Reshaping a minibinder against a grass F-box protein

An arginine sat in a loop of the target, directly ahead of a second arginine that began a short strand. Beside this basic pair lay a helix bearing valines, a histidine and a glutamate. The target was an F-box domain-containing protein from the grass family, Poaceae, or possibly one domain of it, and the binder was a 66-residue miniprotein.

Target sequence: MTVSESKTVLDHVAAECPALRRLALPELPPADDARLPSLLPRWRRLTHLELDSKPSSFPAVAAALALHCPDLAVLRVTSGSVKPEDAAAMAAASPLRGRLRSLCLDRCYLPRQELLAILAGCGGAAPLREFTARFCVGFDDKDEEVLARGAAIERFDIGGSRLLDEPDGDATNGDDYCDSSYVDVI

Starting binder: GKYILYFDPDQNVDEFISLIKPFAKSEEEYERNKKALIEFKKKGIPAAIDIGESVEVKGADEYFKD

This is the structural model for those sequences.
Amino acid sequence: MTVSESKTVLDHVAAECPALRRLALPELPPADDARLPSLLPRWRRLTHLELDSKPSSFPAVAAALALHCPDLAVLRVTSGSVKPEDAAAMAAASPLRGRLRSLCLDRCYLPRQELLAILAGCGGAAPLREFTARFCVGFDDKDEEVLARGAAIERFDIGGSRLLDEPDGDATNGDDYCDSSYVDVI
Amino acid sequence: GKYILYFDPDQNVDEFISLIKPFAKSEEEYERNKKALIEFKKKGIPAAIDIGESVEVKGADEYFKD
């Protein structure tokens, strides 16, 4: 019985500001996370949504954005673990409406398979103009297939991303690789 | 974390002013931030409305990365 007792910032903003174009949200309490998809139709003019943490309701969030926020141009997520269902929803939201210009997934746990699925969904009639996945964990920022898949995107930035078993990048861990140890870190 | 709502100067400022009131901790905080938002509208400067423990209206050009 806490829904009607839990009047939150999110509820106020949805009720008071239908003209809102740009919104940044912190990590949401579980109750607000669950309700976010049902509130998104209130912001029909939304162009930018920034999420400090990927909501657990993200597939429903993506579906609601696609259906109810026709002007959405920028979606930004700056922490969280990208699961297969999230990747599928991100891919579908981007190409289905042809209007998302920028997708940013910085500082996420983003496995290579999910990243490739997202990038495969970005082609088509109205391709994404900007994709970033900086400082992620789950893929190497020198991955040739990832770089090839992103080459058509005008602003493509995966810098600082690494696999868990390669924590520092290549310069400090070159000793095993065919004697490229004349880097000054040794 | 905090909620950030952005105001573009070409928008109707009244909607955003009414939004500030329920989050302001005092009449003084409300009036100060209301005045700031009206000034940003007048100058044609985008604004950010930061909502957390209290409300703070700031120029949004300070948050541009470019």

All structures and binding effects here were computed rather than measured, and they may be mistaken.

In the starting model, the binder's first strand paired with the target's strand, I4 making a backbone hydrogen bond with target A24 and Y6 with target R22. Binder Y3 lay against target V9, L25, P26 and L28, and binder L5 against V13, L20 and L23. In the following loop, D8 and D10 formed salt bridges with target R21, while the binder's first helix rested along the target's helix. Each step applied a pair of swaps to the running best, initially this design.

The first step made I4K in the first strand and D10P in the loop. Against the running best, the variant lost heavily on predicted affinity. Binder I4 had rested on target A24, and D10 had paired with target R21. The variant could not be placed confidently, so its contacts were unknown. Lysine brought charge to a nonpolar contact, and proline removed an acid while constraining the loop. Either could have been responsible, and neither was kept.

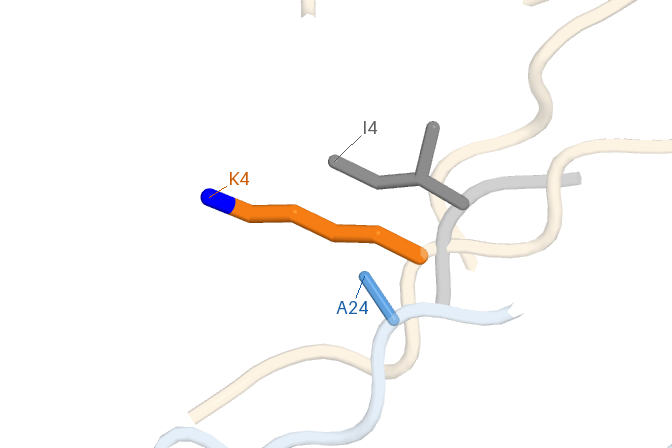
I4K beside target A24, with the old side chain in gray, the new one in orange and the target in blue. These views use one predicted model apiece and draw its polar contacts as dashes; the text goes by what most predictions agree on, which may be fewer bonds.

Next came E15D in the first helix and I51P in the second strand. The modelled interaction with the target suffered badly. Binder E15 had only grazed target E16 through A19, and the shorter aspartate just brushed E16. Binder I51 had leaned on target V9, which proline hardly reached. These small changes did not explain so large a loss. Proline lacks the backbone NH that strands use for pairing, so damage to the binder's own sheet was a plausible cause.

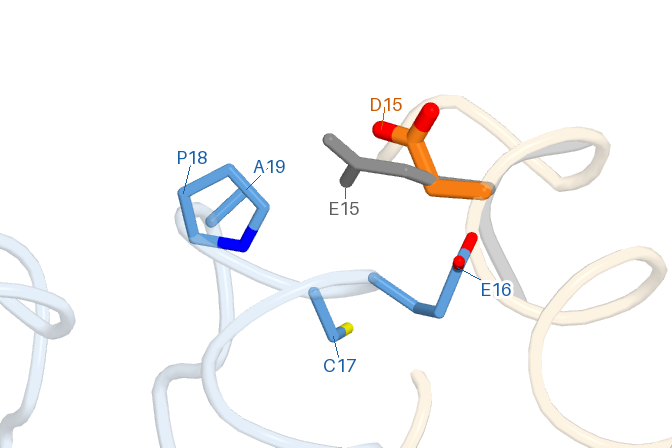
E15D near target E16, C17, P18 and A19.

L19I and P22R followed, both in the first helix. The complex was predicted to bind more tightly than the running best. Binder L19 had covered target V13, E16 and C17, and isoleucine kept V13 and E16. Binder P22 had simply rested against target H12, whereas arginine also hydrogen-bonded to it and reached target E16, packing there and forming a salt bridge. Binder D8 picked up a bridge to target R22 as well. A long basic side chain suited that histidine and glutamate, and losing a proline may have steadied the helix, though the credit could not be divided between the swaps. Both were carried forward.

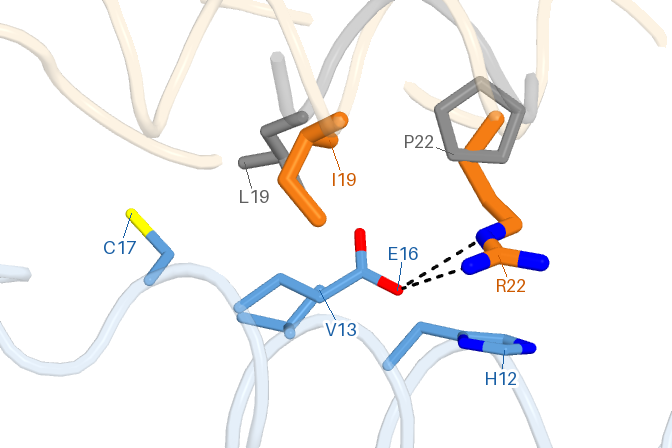
L19I and P22R facing target H12, V13, E16 and C17.

The next step combined Y6W in the first strand with D10E in the loop. Against the new running best, this variant lost on computed affinity. Tryptophan kept the tyrosine's backbone hydrogen bond and packing with target R22. Glutamate, however, gave up the aspartate's salt bridge and only skimmed target R21, and binder D8 lost its bridge to target R22. The charge at position 10 was unchanged, which suggested that side-chain length mattered there too.

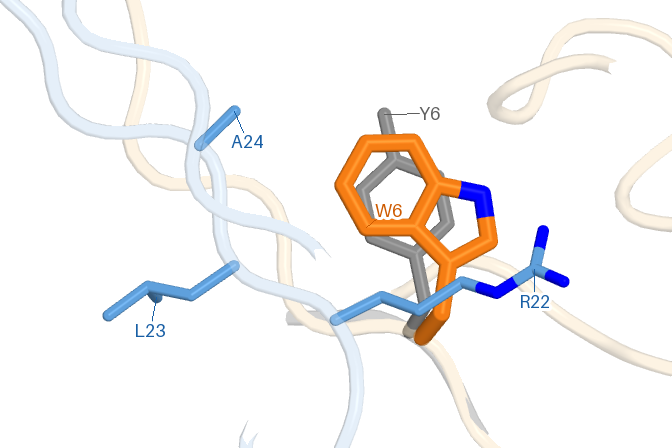
Y6W alongside target R22, L23 and A24.

D8L and P46R each altered a loop. The predicted interaction suffered. Binder D8 had bridged both target R21 and R22, while leucine could only lie against R21. Binder P46 had been at the fringe of target R22, and the arginine replacing it found no lasting partner. The likeliest reading was that nonpolar packing made a poor substitute for an acid between these arginines, although added positive charge nearby may have contributed.

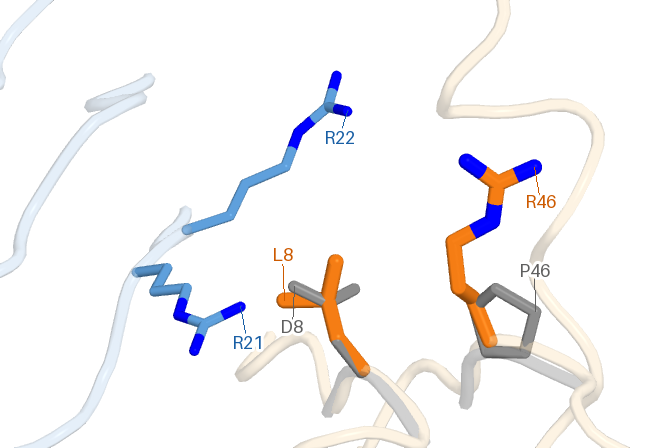
D8L and P46R with target R21 and R22.

Then came K2I near the amino terminus and D8E in the loop. This complex was expected to bind more tightly than the running best. Isoleucine, like the lysine before it, only brushed target A24, L25 and P26, and glutamate retained the aspartate's bridges to target R21 and R22. The new contacts appeared near the binder's other end, where Y63 packed against and hydrogen-bonded to target E50, and F64 settled on target R22. A longer acid may have let the binder seat differently, and removing a lysine may have suited the basic site, but neither swap was tested alone. Both joined the running best.

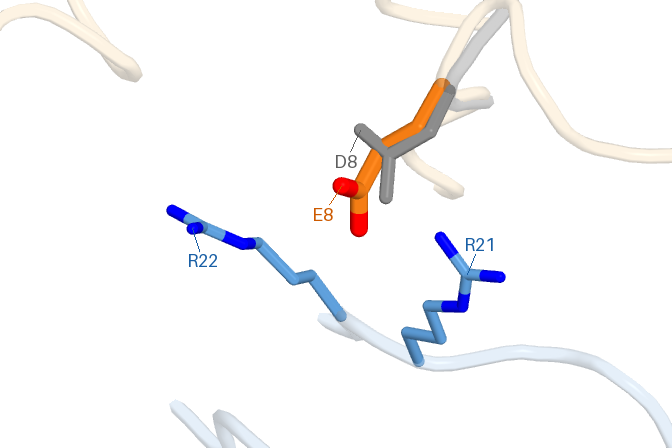
D8E with target R21 and R22.

Q11H in the loop was paired with Y63F near the carboxyl terminus. Against the running best, the variant lost on predicted affinity. Histidine preserved the glutamine's hydrogen bond to the backbone of target A19, but shifted its packing from target R21 to A19. Binder Y63 had touched target R22 and E50, whereas phenylalanine, with no hydroxyl to offer E50, held no stable contact. That missing hydroxyl was a reasonable suspect, though binder R22 also lost its packing against target E16.

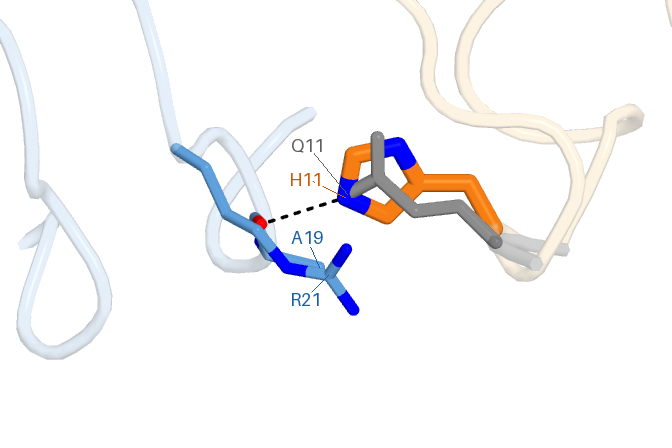
Q11H near target A19 and R21.

Y3N and I4A changed neighbours in the first strand. The computed interaction suffered. Binder Y3 had spanned target V9, L25, P26 and L28. Asparagine let go of V9 and L28, instead hydrogen-bonding to the backbones of target A24 and L25 and to target D52. Alanine kept the backbone bond of I4 but lost its packing on A24. Binder I2 moved onto target V9, V13 and L23, while binder L5 left L23 and F16 left L20. Apparently the new polar bonds did not repay the disturbed hydrophobic packing.

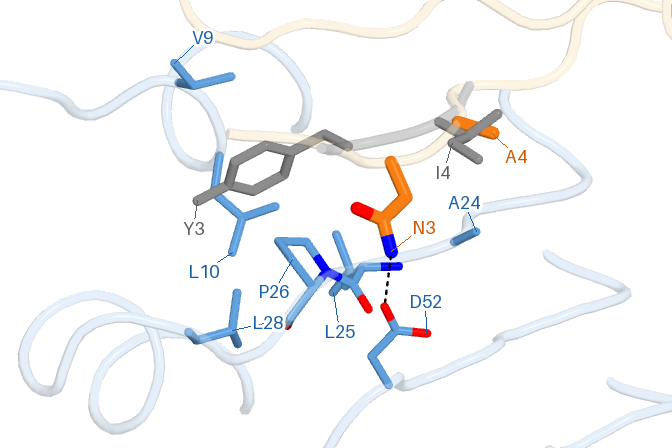
Y3N and I4A among target V9, L10, A24, L25, P26, L28 and D52.

The following step made Y3I in the first strand and repeated Y63F. The complex was predicted to bind less tightly than the running best. Isoleucine retained the tyrosine's contacts with target V9, L25 and P26 and touched L10 in place of L28, while binder L5 again slipped off target L23. Phenylalanine at position 63 stayed on target R22 but lost E50. Both replacements for Y3 had missed L28, hinting that the ring's reach was useful, although Y63F could also have accounted for this loss.

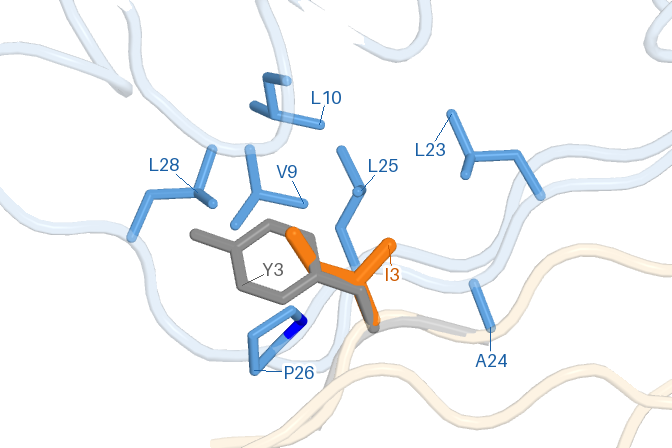
Y3I with target V9, L10, L25, P26 and L28.

Q11W in the loop and F23W in the first helix introduced two tryptophans. Against the running best, the variant fell far behind on modelled affinity. Binder Q11 had engaged target A19 and R21, but tryptophan made no persistent contact. Binder F23 had fitted against target V9 and H12, and the larger ring kept only V9. The bridge from binder D10 to target R21 also vanished, and new packing by binder F64 on target L23, A24 and E50 did not compensate. The extra bulk had probably shifted the binder.

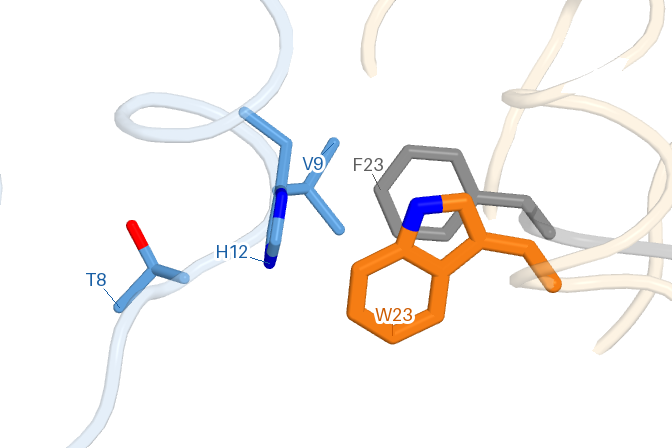
F23W beside target T8, V9 and H12.

I2S near the amino terminus came with R22H in the binder's first helix. The predicted interaction was essentially unaffected. Serine stayed as peripheral to target A24, L25 and P26 as isoleucine had been. Histidine kept the arginine's hydrogen bond and packing with target H12 but no longer reached E16, and binder Y3 gained a hydrogen bond to target D32. The E16 salt bridge thus looked dispensable, unless other changes had offset its loss. The running best stayed as it was.

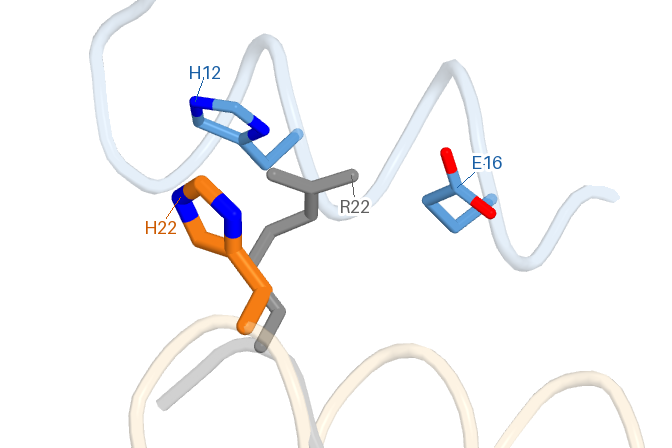
R22H facing target H12 and E16.

The next step joined E8K in the loop with F23W in the helix. The complex was predicted to bind far less tightly than the running best. Binder E8 had bridged target R21 and R22, and F23 had touched target V9 and H12, but no reliable placement emerged for the variant. Lysine would be expected to repel the arginines. Still, F23W had already appeared in a large loss, so charge reversal could not take all the blame.

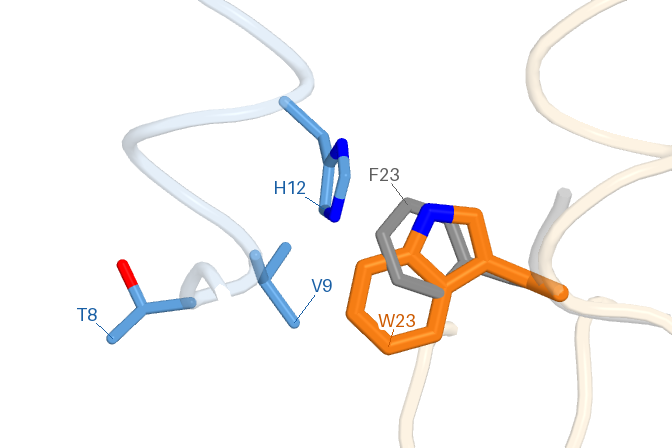
F23W near target T8, V9 and H12, with the variant laid onto the earlier design's pose.

D10S in the loop was combined with R22P, which restored the helix's original proline. Against the running best, the variant lost heavily on computed affinity. Serine abandoned the aspartate's bridge to target R21 and found nothing steady in its place. Proline still rested on target H12, but lacked the arginine's hydrogen bond to it and its contacts with E16. Polar anchors had gone from two separate parts of the interface, which probably explained the size of the drop.

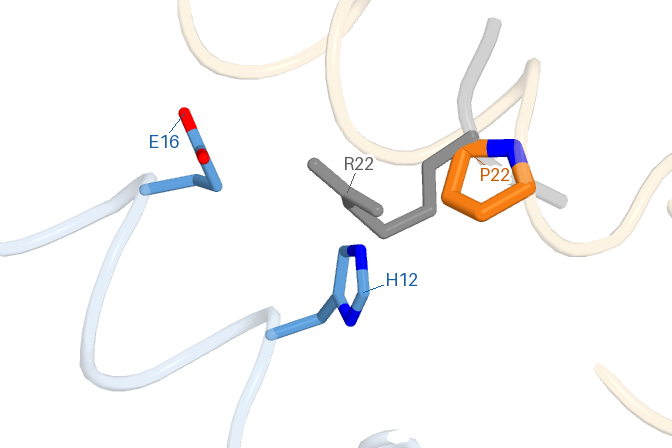
R22P with target H12 and E16.

L5V in the first strand was tried with Q11H in the loop. The modelled interaction was about unchanged, and the swaps were not adopted. Binder L5 had touched target V13, L20 and L23, while the shorter valine reached only V13. Histidine kept the glutamine's bond to the backbone of target A19 and packed on both A19 and R21. Position 5 evidently tolerated some trimming, and the tolerance of histidine here pointed toward Y63F as the cause when those swaps had been paired.

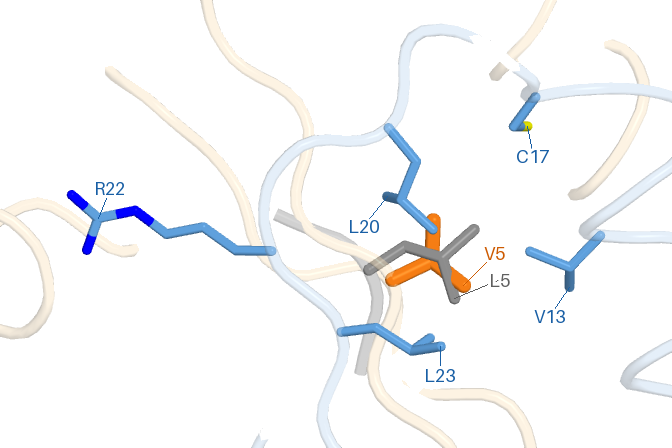
L5V near target V13, C17, L20, R22 and L23.

I4V and Y6F were both in the first strand. The complex was predicted to bind about as tightly as the running best, which remained in place. Valine and phenylalanine reproduced the old backbone bonds and packing with target A24 and R22, respectively, as expected of conservative changes in a paired strand. Binder Y63 lost its contacts with target R22 and E50 while Y3 bonded to target D32, a warning against treating the E50 hydrogen bond as essential.

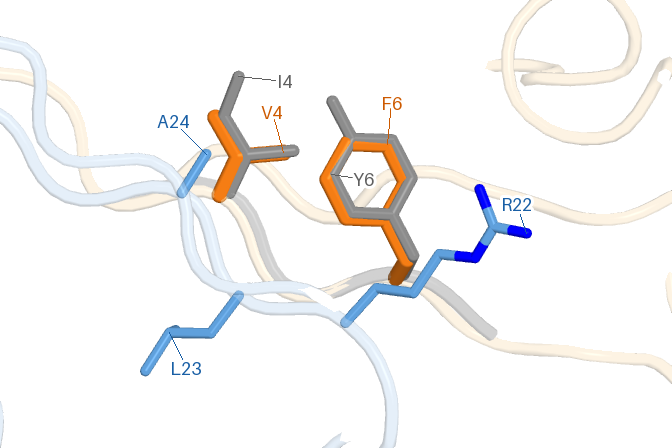
I4V and Y6F along target R22, L23 and A24.

F16V in the first helix came with Y63K near the carboxyl terminus. Against the running best, the variant lost by a wide margin on predicted affinity. Binder F16 had rested on target L20, which valine did not reach. Lysine kept none of the tyrosine's contacts with target R22 and E50, despite a charge that might have suited the glutamate. Binder E8 also lost its bridge to target R21. Removing both aromatics may have loosened the binder's own packing as well as the interface.

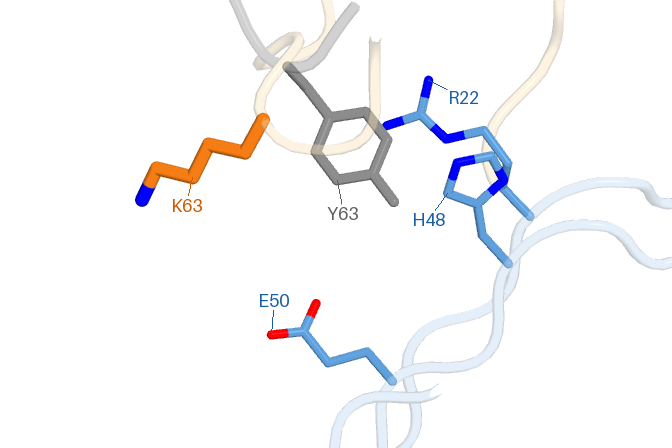
Y63K near target R22, H48 and E50.

The best design overall carried K2I, D8E, L19I and P22R. It was predicted to bind better than the starting design, and its interface was modelled with confidence.

Final binder: GIYILYFEPDQNVDEFISIIKRFAKSEEEYERNKKALIEFKKKGIPAAIDIGESVEVKGADEYFKD

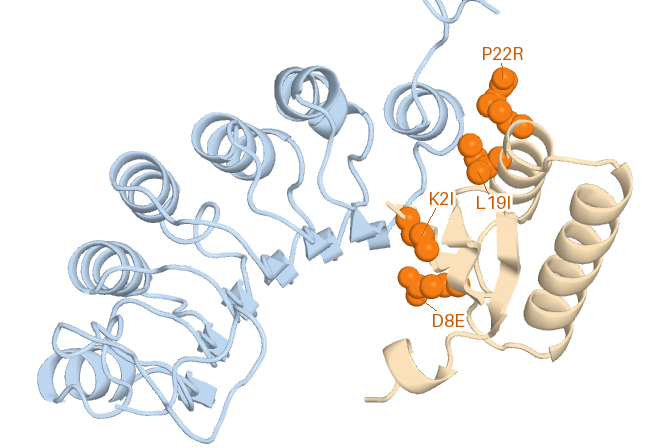
The final complex, with the target in pale blue, the binder in pale orange and the side chains that differ from the start as orange spheres.

Since the swaps always came in pairs, preferences at single positions remained inferences. The predictions favored a binder strand paired with target R22 and A24, carrying tyrosine at position 3, isoleucine or valine at 4, leucine or valine at 5, and tyrosine or phenylalanine at 6. Facing target R21 and R22, they favored acids, with glutamate at binder position 8 and aspartate at 10, followed by glutamine or histidine at 11 to bond with the backbone of target A19.

Along the binder's helix, they favored phenylalanine at 16 and 23 and isoleucine at 19 to cover the target's nonpolar residues, with arginine or histidine at 22 to hydrogen-bond to target H12. Tyrosine was the safest choice at binder position 63, while position 2 seemed permissive. The changes to avoid, on these predictions, were removing or reversing the loop's negative charges, lysine at 4 or 63, tryptophan at 11 or 23, a smaller side chain at 3 or 16, and proline at 10, 22 or 51.